# Reading side-chain swaps in a minibinder against an NFACT domain

This site poses a mixed chemical problem: a binder has to pair with the backbone of an exposed strand, cover aromatic and aliphatic side chains, and accommodate positive and negative charges lying close together. The target is an NFACT RNA-binding domain-containing protein from a viral metagenome, possibly just one domain of it.

Target sequence: MKMFTRYIPSIKDTIVYKKGRDAQDNFDLIDASKDNDIWFHIHGESSAHVVASIDDLKISLDKKQLRDIIKQGAVICKEQSSYKSSKNVPIVYTRIKNVEKSRPVGTVSIYDGKIIKI

Starting binder, 65 residues: QLEVMERYYEVLEEFLETTTAKGEVREAQEKLLSLAAQGRFKEAADSAERFLASHGINFKVIPGQ

Backbone model:
């Protein structure tokens, strides 16, 4: 796994993001994540998985704070992909509790995926 | 692609167990298998996703490769 930290002014705190390095590492990342962490992927294309480790935060997040965390996670997901220079890249995200490991390794199924374009 | 199609079929089977719309689910399963047999895997996935969405189930398989 590769780790990224980002300071988010709206929460006055630093959020940890993690990226899988390959298909097995993407699965290990899911296993290491908590139910309310946020999972990110390029919509419709192969990419690394990214997770925002937010379940352990000791504060309740409002809608703006969550949006800011999601936007930064989507930026990291795009920057770590073949689409880093593209415009308007669709990023799918959902809570880890809605992500299920499937077959073959690296393949997941998701419920309630949402799209943010960056 | 066959494993992705199997996962969509499995989710349709799970929905079949809890819905009153059993005939519709069987038709969606038949369409999935027919498209997959023709090698039209993207169309098969899209068909299953749209069917599930029409019944309030937002579901997608994200292939690893």
């Amino acid at each position: 796994m590769k780790m990224f930290t980002r300071y988010i002014p709206s929460i006055k705190d630093t959020i940890v993001y993690k990226k899988g390095r390959d298909a097995q590492d993407n699965f290990d990342l899911i296993d290491a994540s908590k139910d309310n962490d946020i999972w990110f992927h390029i919509h419709g294309e192969s990419s690394a998985h990214v997770v925002a480790s937010i379940d352990d935060l000791k504060i309740s997040l409002d809608k703006k704070q969550l949006r800011d965390i999601i936007k930064q996670g989507a930026v990291i997901c795009k920057e770590q992909s073949s689409y880093k220079s593209s415009k308007n890249v669709p990023i799918v995200y959902t809570r880890i509790k809605n992500v299920e490991k499937s077959r073959p390794v690296g393949t997941v199924s998701i419920y309630d995926g949402k799209i943010i374009k960056i | 692609q066959l494993e992705v199609m199997e996962r969509y079929y499995e989710v349709l089977e799970e929905f079949l167990e809890t819905t009153t719309a059993k005939g519709e689910v069987r038709e969606a399963q038949e369409k999935l298998l027919s498209l997959a047999a023709q090698g039209r895997f993207k169309e098969a996935a899209d068909s299953a996703e749209r069917f599930l969405a029409s019944h309030g189930i937002n579901f997608k398989v994200i292939p690893g490769q």

All structures and binding outcomes here are computational estimates, and none has been measured.

In the starting model, the binder's first helix faces target Glu100, Arg103, Pro104 and Ser109. The binder's strand and flanking loops run alongside the target from Thr107 to Gly113. Each candidate is made from the running best and replaces it only if predicted to bind better.

## E10Y

Is E10Y a predicted upgrade over the running best?

Prediction: No, it's a sideways move. Binder Glu10, in the first helix, forms a salt bridge with target Arg103, while the uncharged tyrosine finds no steady partner. The bridge seems dispensable, perhaps because binder Glu6 also pairs with that arginine.

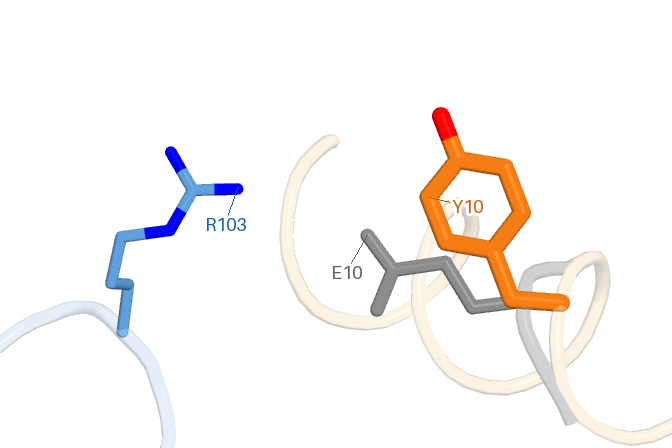
E10Y near target Arg103, with the old side chain gray, the new one orange and target residues blue. Throughout, dashed lines are the polar contacts of just the one model drawn; a bond that most other predictions lack is treated as absent in the text.

## E3Q and I62L

If E3Q and I62L were made, would predicted binding suffer?

Prediction: Yes, severely. In the running best, helix residue Glu3 rests against target Arg103 and Pro104. Strand residue Ile62 nestles among target Trp39, His41, Val108 and Ile110, sharing a backbone hydrogen bond with Val108. The candidate has no reliable modelled placement. Leucine branches differently and may fit poorly, but glutamine also removes a charge, and the effects cannot be separated.

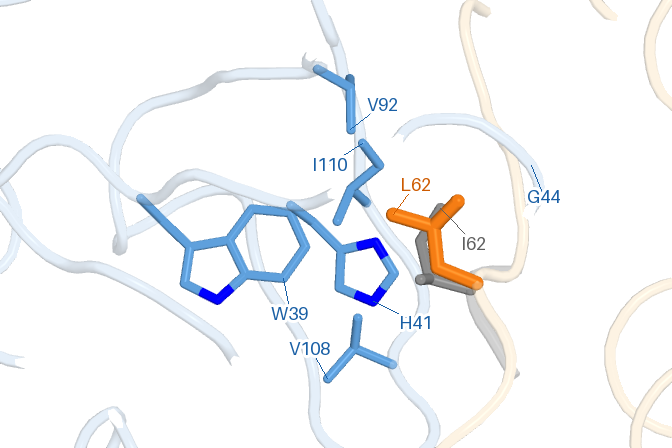
I62L with target Trp39, His41, Val108 and Ile110.

## R7E

Is the R7E candidate expected to be a stronger binder?

Prediction: No, it's a weaker one. Arg7, in the binder's first helix, makes a salt bridge with target Glu100 and a hydrogen bond to Ser109. Glutamate gives these up to touch and hydrogen-bond with target Ser102. That is probably poor compensation for putting a negative charge where a positive one complemented the target.

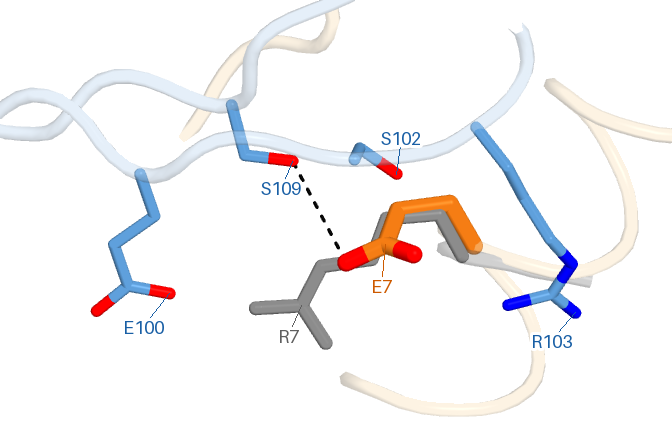
R7E with target Glu100, Ser102, Arg103 and Ser109.

## A48V

Does A48V make this a better binder in the model?

Prediction: Yes, it does, and the candidate becomes the running best. Position 48 lies in the binder's third helix, where neither residue steadily touches the target. The larger valine might fill space within the binder, though the contacts offer no explanation.

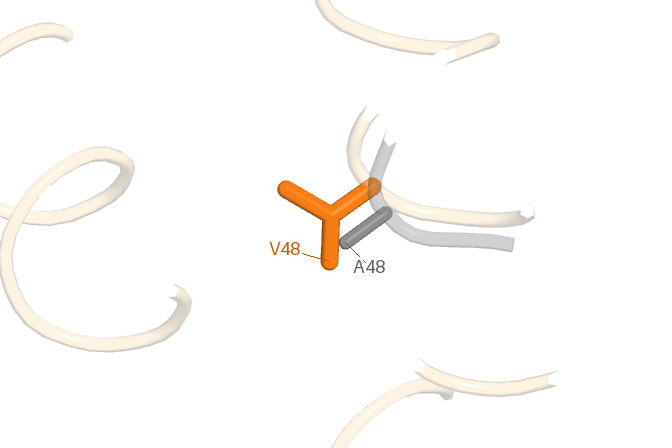
A48V, with no target residue close enough to draw.

## Q1M and E14K

Are Q1M and E14K together a predicted upgrade?

Prediction: Yes, and both are carried forward in the running best. Neither glutamine nor methionine at the binder's N-terminus holds a target contact. Glu14, in the first helix, grazes target Tyr111, whereas lysine has no lasting partner. Reversing that charge could ease repulsion along an acidic helix, but neither swap can be credited alone.

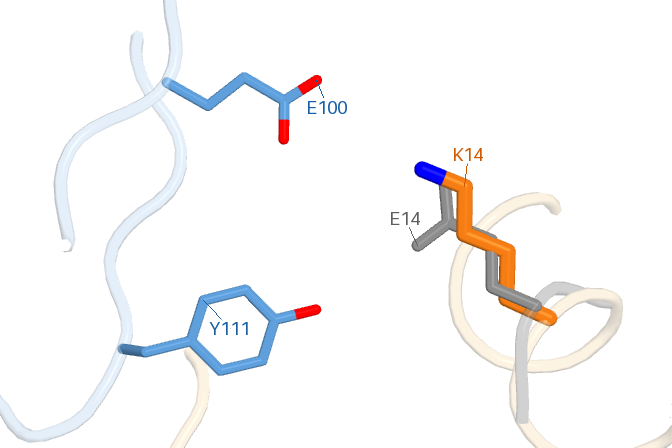
E14K with target Glu100 and Tyr111.

## E27K

Would modelled binding suffer with E27K?

Prediction: No, it would hold steady. Position 27, in the binder's second helix, stays clear of the target with either charge, which may be why reversing it matters so little. Glu27 stays.

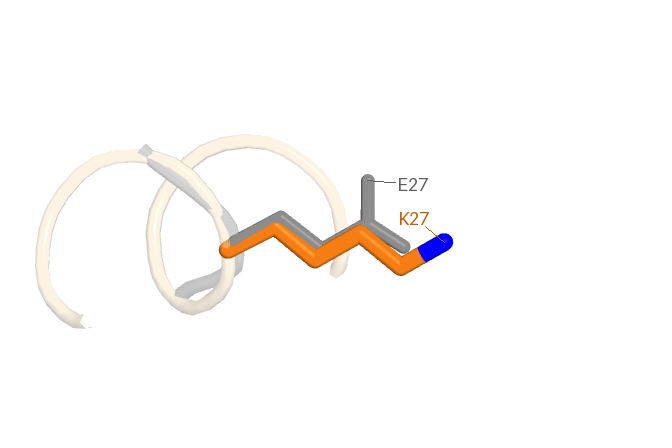
E27K, with no target residue within drawing range.

## R7M and F59Y

Is the candidate with R7M and F59Y predicted to bind more strongly?

Prediction: No, it binds far more weakly. Methionine lies against target Ser102, Thr107 and Ser109 but cannot reproduce arginine's salt bridge to Glu100 or its hydrogen bond. Binder Glu10 also loses its bridge to target Arg103. On the binder's strand, Tyr59 covers target Ser109 and Tyr111 as phenylalanine does. The lost charge is a plausible cause, although the added hydroxyl may contribute.

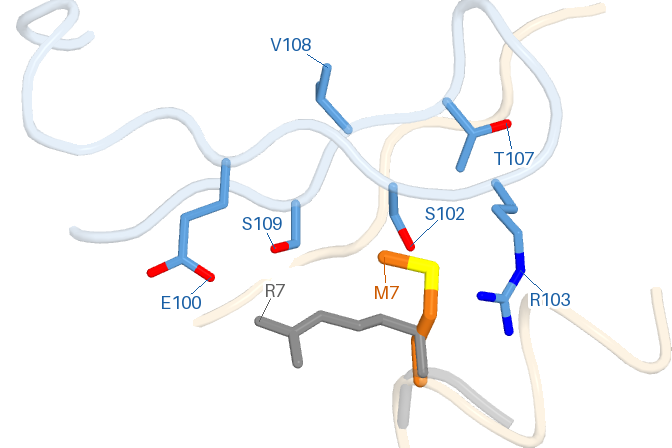
R7M with target Glu100, Ser102, Thr107 and Ser109.

## E3R

Does E3R make for a better predicted binder?

Prediction: No, it's about the same. Like glutamate, the binder's new arginine leans on target Arg103 and Pro104, though it brings like charges close together. This suggests that contact from a long side chain matters more here than the sign of its charge.

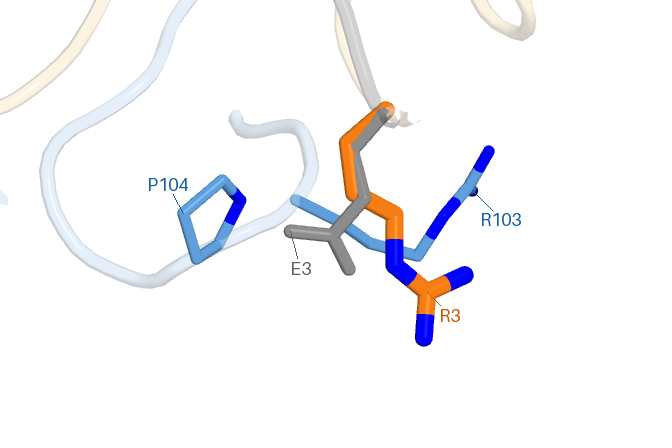
E3R beside target Arg103 and Pro104.

## R7K

Is R7K a computed upgrade over the running best?

Prediction: No, it's a sideways move. Lysine keeps the salt bridge to target Glu100 and drops the hydrogen bond to Ser109. Set beside R7E, this points to positive charge as the main contribution of binder position 7.

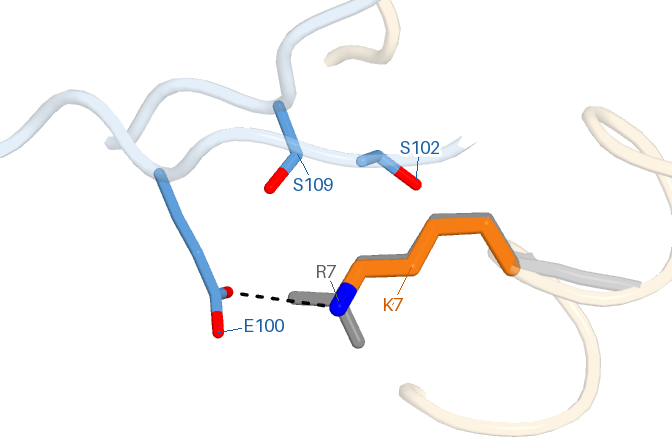
R7K with target Glu100, Ser102 and Ser109.

## Q65A

If Q65A were made, would predicted binding suffer?

Prediction: No, it would stay level. The binder's last residue only brushes target Ser46, whether glutamine or alanine, so the amide side chain appears to add little.

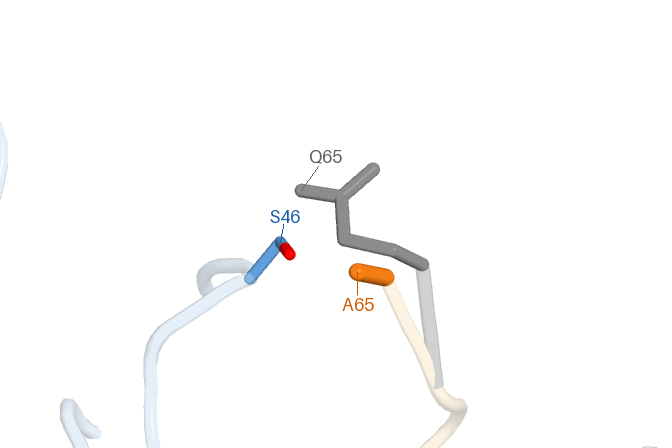
Q65A near target Ser46.

## R7N and P63Q

Is the candidate carrying R7N and P63Q a stronger binder in the model?

Prediction: No, it's a much weaker one. Short, neutral Asn7 hydrogen-bonds to target Ser102 in place of arginine's links to Glu100 and Ser109. Pro63, just past the binder's strand, skims target Gly106 and Thr107; glutamine does likewise and also grazes His41. Losing the charge and loosening the loop could both hurt, in unknown proportions.

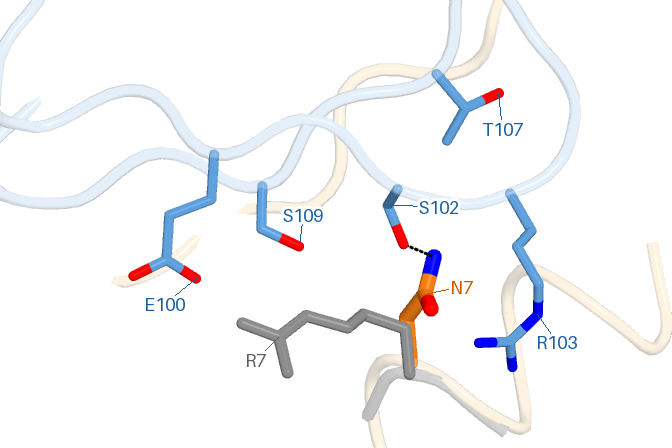
R7N with target Glu100, Ser102 and Ser109.

## L16M

Does L16M improve this binder's predicted binding?

Prediction: No, it makes no real difference. Position 16, in the binder's first helix, has no steady target contact before or after. Methionine is hydrophobic and similar in size to leucine, so it can probably do the same job within the binder.

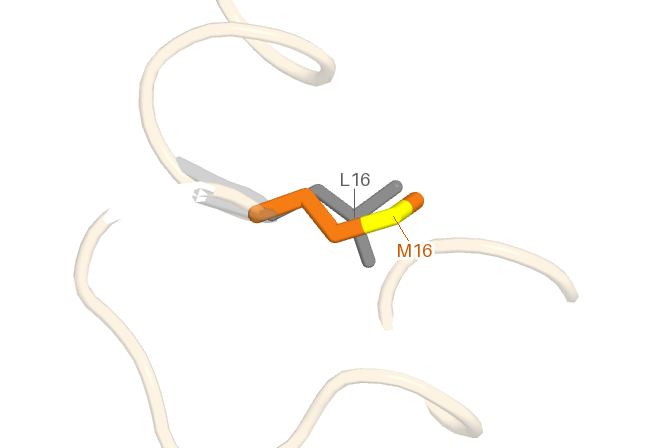
L16M, with no target residue near enough to show.

## E3K and V61S

Do E3K and V61S add up to a predicted upgrade?

Prediction: No, they are a steep downgrade. Before the swaps, binder Glu3 sits against target Arg103 and Pro104, and Val61 lightly touches target Thr107, Val108 and Ser109. Afterward, the model cannot position the binder with confidence. Since position 3 tolerates arginine, suspicion leans toward serine, which is less hydrophobic and less suited to strands than valine. Neither swap is tested alone, however.

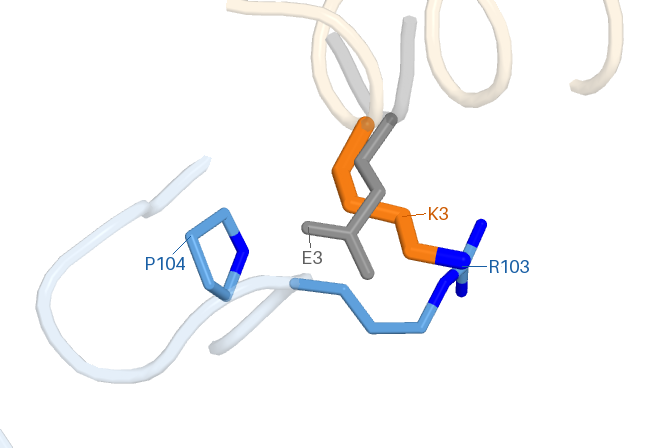
E3K laid onto the earlier design's pose, with target Arg103 and Pro104.

## L16K

Would L16K cause predicted binding to suffer?

Prediction: Yes, badly. Although binder Leu16 makes no steady target contact, the lysine candidate has no dependable bound arrangement. Given that methionine is tolerated, a likely reading is that this position supports the binder's hydrophobic core, where a charge would unsettle the fold.

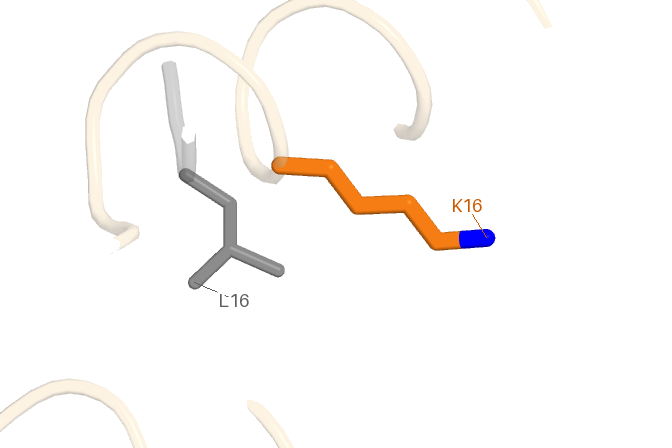
L16K laid onto the earlier design's pose, with no target residue close enough to draw.

## E3N and R7K

Is the candidate with E3N and R7K expected to bind more strongly?

Prediction: No, more weakly. Asn3 still meets target Arg103 and Pro104. Lys7 keeps the bridge to target Glu100 and rests on Ser109 without arginine's hydrogen bond, while binder Glu10 loses its bridge to Arg103. R7K alone is neutral, as is losing that bridge in E10Y, so the shorter asparagine or the combination may be responsible.

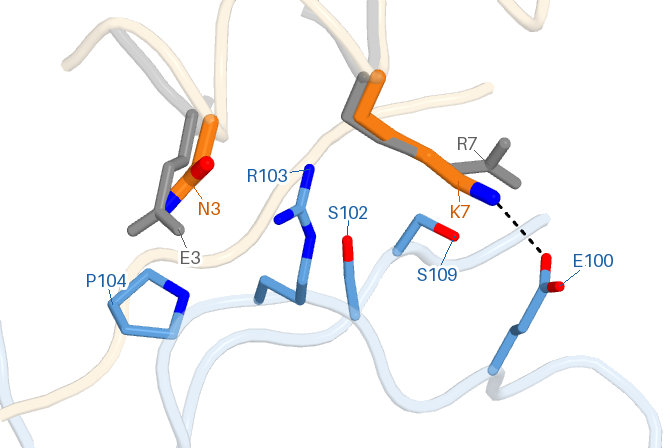
E3N and R7K with target Glu100, Arg103, Pro104 and Ser109.

## E6P

Does E6P give a better binder in the model?

Prediction: No, it's much the same. Proline removes binder Glu6's salt bridge to target Arg103 and makes no steady contact itself. Binder Glu3 and Glu10 also let go of Arg103, while Arg7 settles against target Ser109. Proline usually disrupts helices, so this tolerance is surprising, and it suggests that pairing with Arg103 is optional.

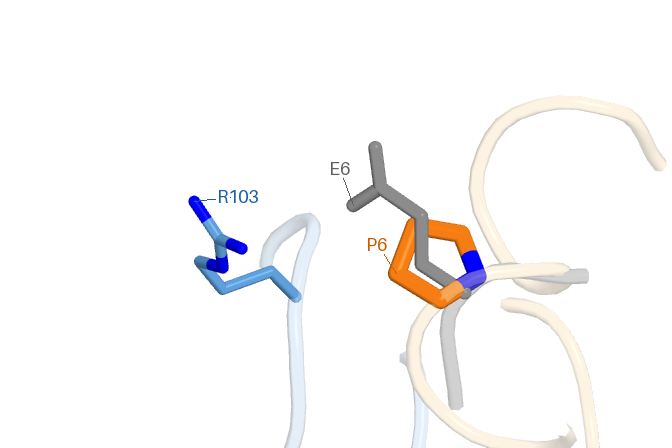
E6P near target Arg103.

## E13Q

Is E13Q a predicted upgrade over the running best?

Prediction: Yes, it's an upgrade, and it becomes the running best. Neither side chain at this position in the binder's first helix steadily meets the target. Glutamine keeps the size and removes the charge, possibly reducing repulsion among nearby glutamates, but the contacts do not explain the gain.

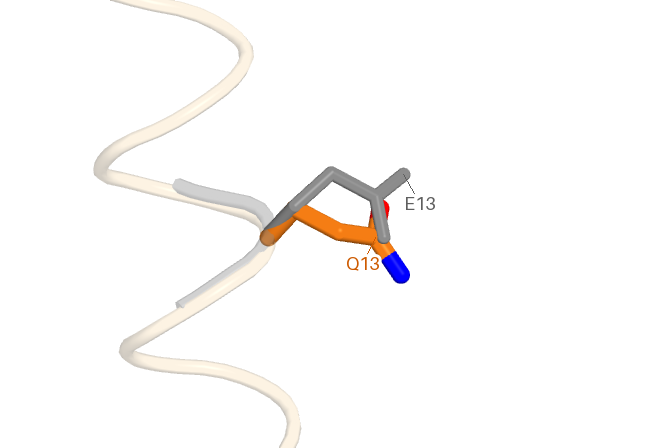
E13Q, with no target residue close enough to appear.

## K60R

If K60R were made, would modelled binding suffer?

Prediction: No, it would hold steady. Lys60, on the binder's strand, lies against target His43 and shares a backbone hydrogen bond with Ile110. Arginine preserves both and adds contact with Ile110 to no evident benefit. Either long, basic side chain seems adequate.

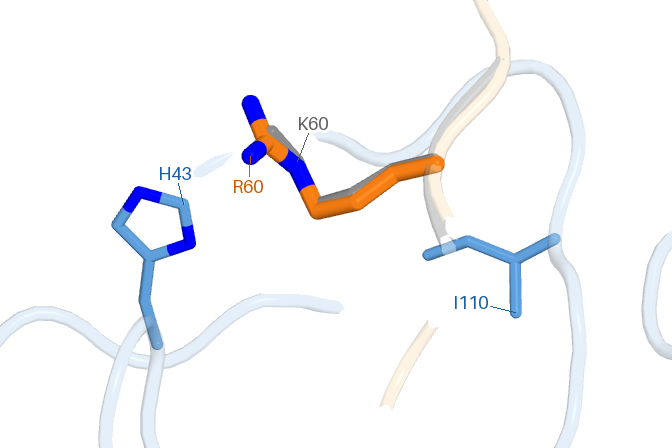
K60R with target His43 and Ile110.

## P63N

Is the P63N candidate predicted to be a stronger binder?

Prediction: No, it's weaker. Asparagine turns proline's glancing touch on target Thr107 into a hydrogen bond, and binder Arg7 gains contact with target Ser109. The new contacts may be outweighed by losing proline's restraint on the loop, a reading also consistent with the candidate containing P63Q.

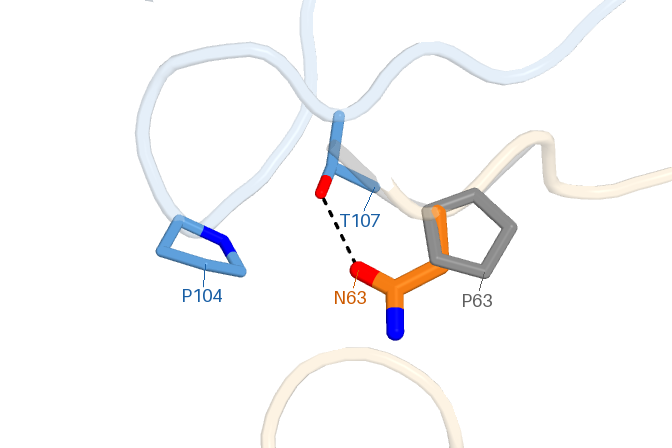
P63N with target Pro104 and Thr107.

## The overall best design

The overall best carries Q1M, E13Q, E14K and A48V. It is predicted to bind far better than the start, with a confidently modelled interface.

Final sequence: MLEVMERYYEVLQKFLETTTAKGEVREAQEKLLSLAAQGRFKEAADSVERFLASHGINFKVIPGQ

Its contacts are essentially the original ones, with binder Gln65 now resting on target Ser46. None of the retained side chains steadily touches the target, so the gain is presumably indirect.

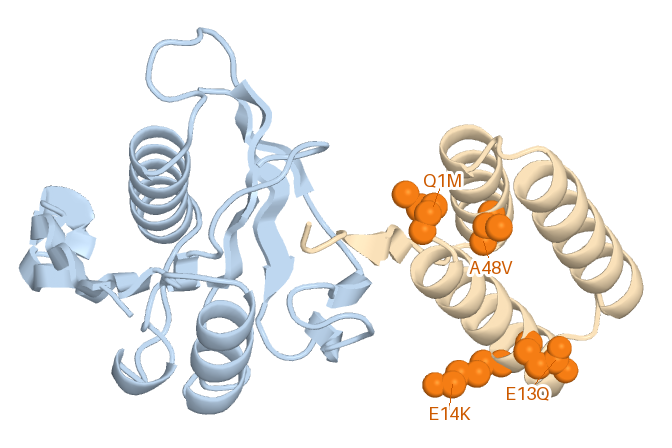
The final complex, with the target pale blue, the binder pale orange and side chains that differ from the start as orange spheres.

## What this target wants from a binder

The predictions favor a binder strand that pairs with the target's backbone, through binder Lys60 to target Ile110 and Ile62 to Val108. Flanking it, binder Asn58 hydrogen-bonds to target Asp112 and Gly113, and Gly64 to Thr107. Binder Ile57 and Phe59 cover target Tyr111, while Ile62 fills the patch around Trp39 and His41. Position 60 accepts lysine or arginine. Keeping Phe59, Val61 and Ile62 is the cautious choice, since they are changed only in paired swaps, all with large predicted losses.

On the binder's first helix, the predictions favor arginine or lysine at position 7, facing target Glu100. Position 3 accepts long glutamate or arginine side chains, and the salt bridges from positions 6 and 10 to target Arg103 appear expendable. Away from the interface, they favor Val48, Gln13, the Met1 and Lys14 pair, and a hydrophobic residue at 16. They argue against an acidic or neutral residue at 7, lysine at 16, and giving up Pro63 for an extra hydrogen bond.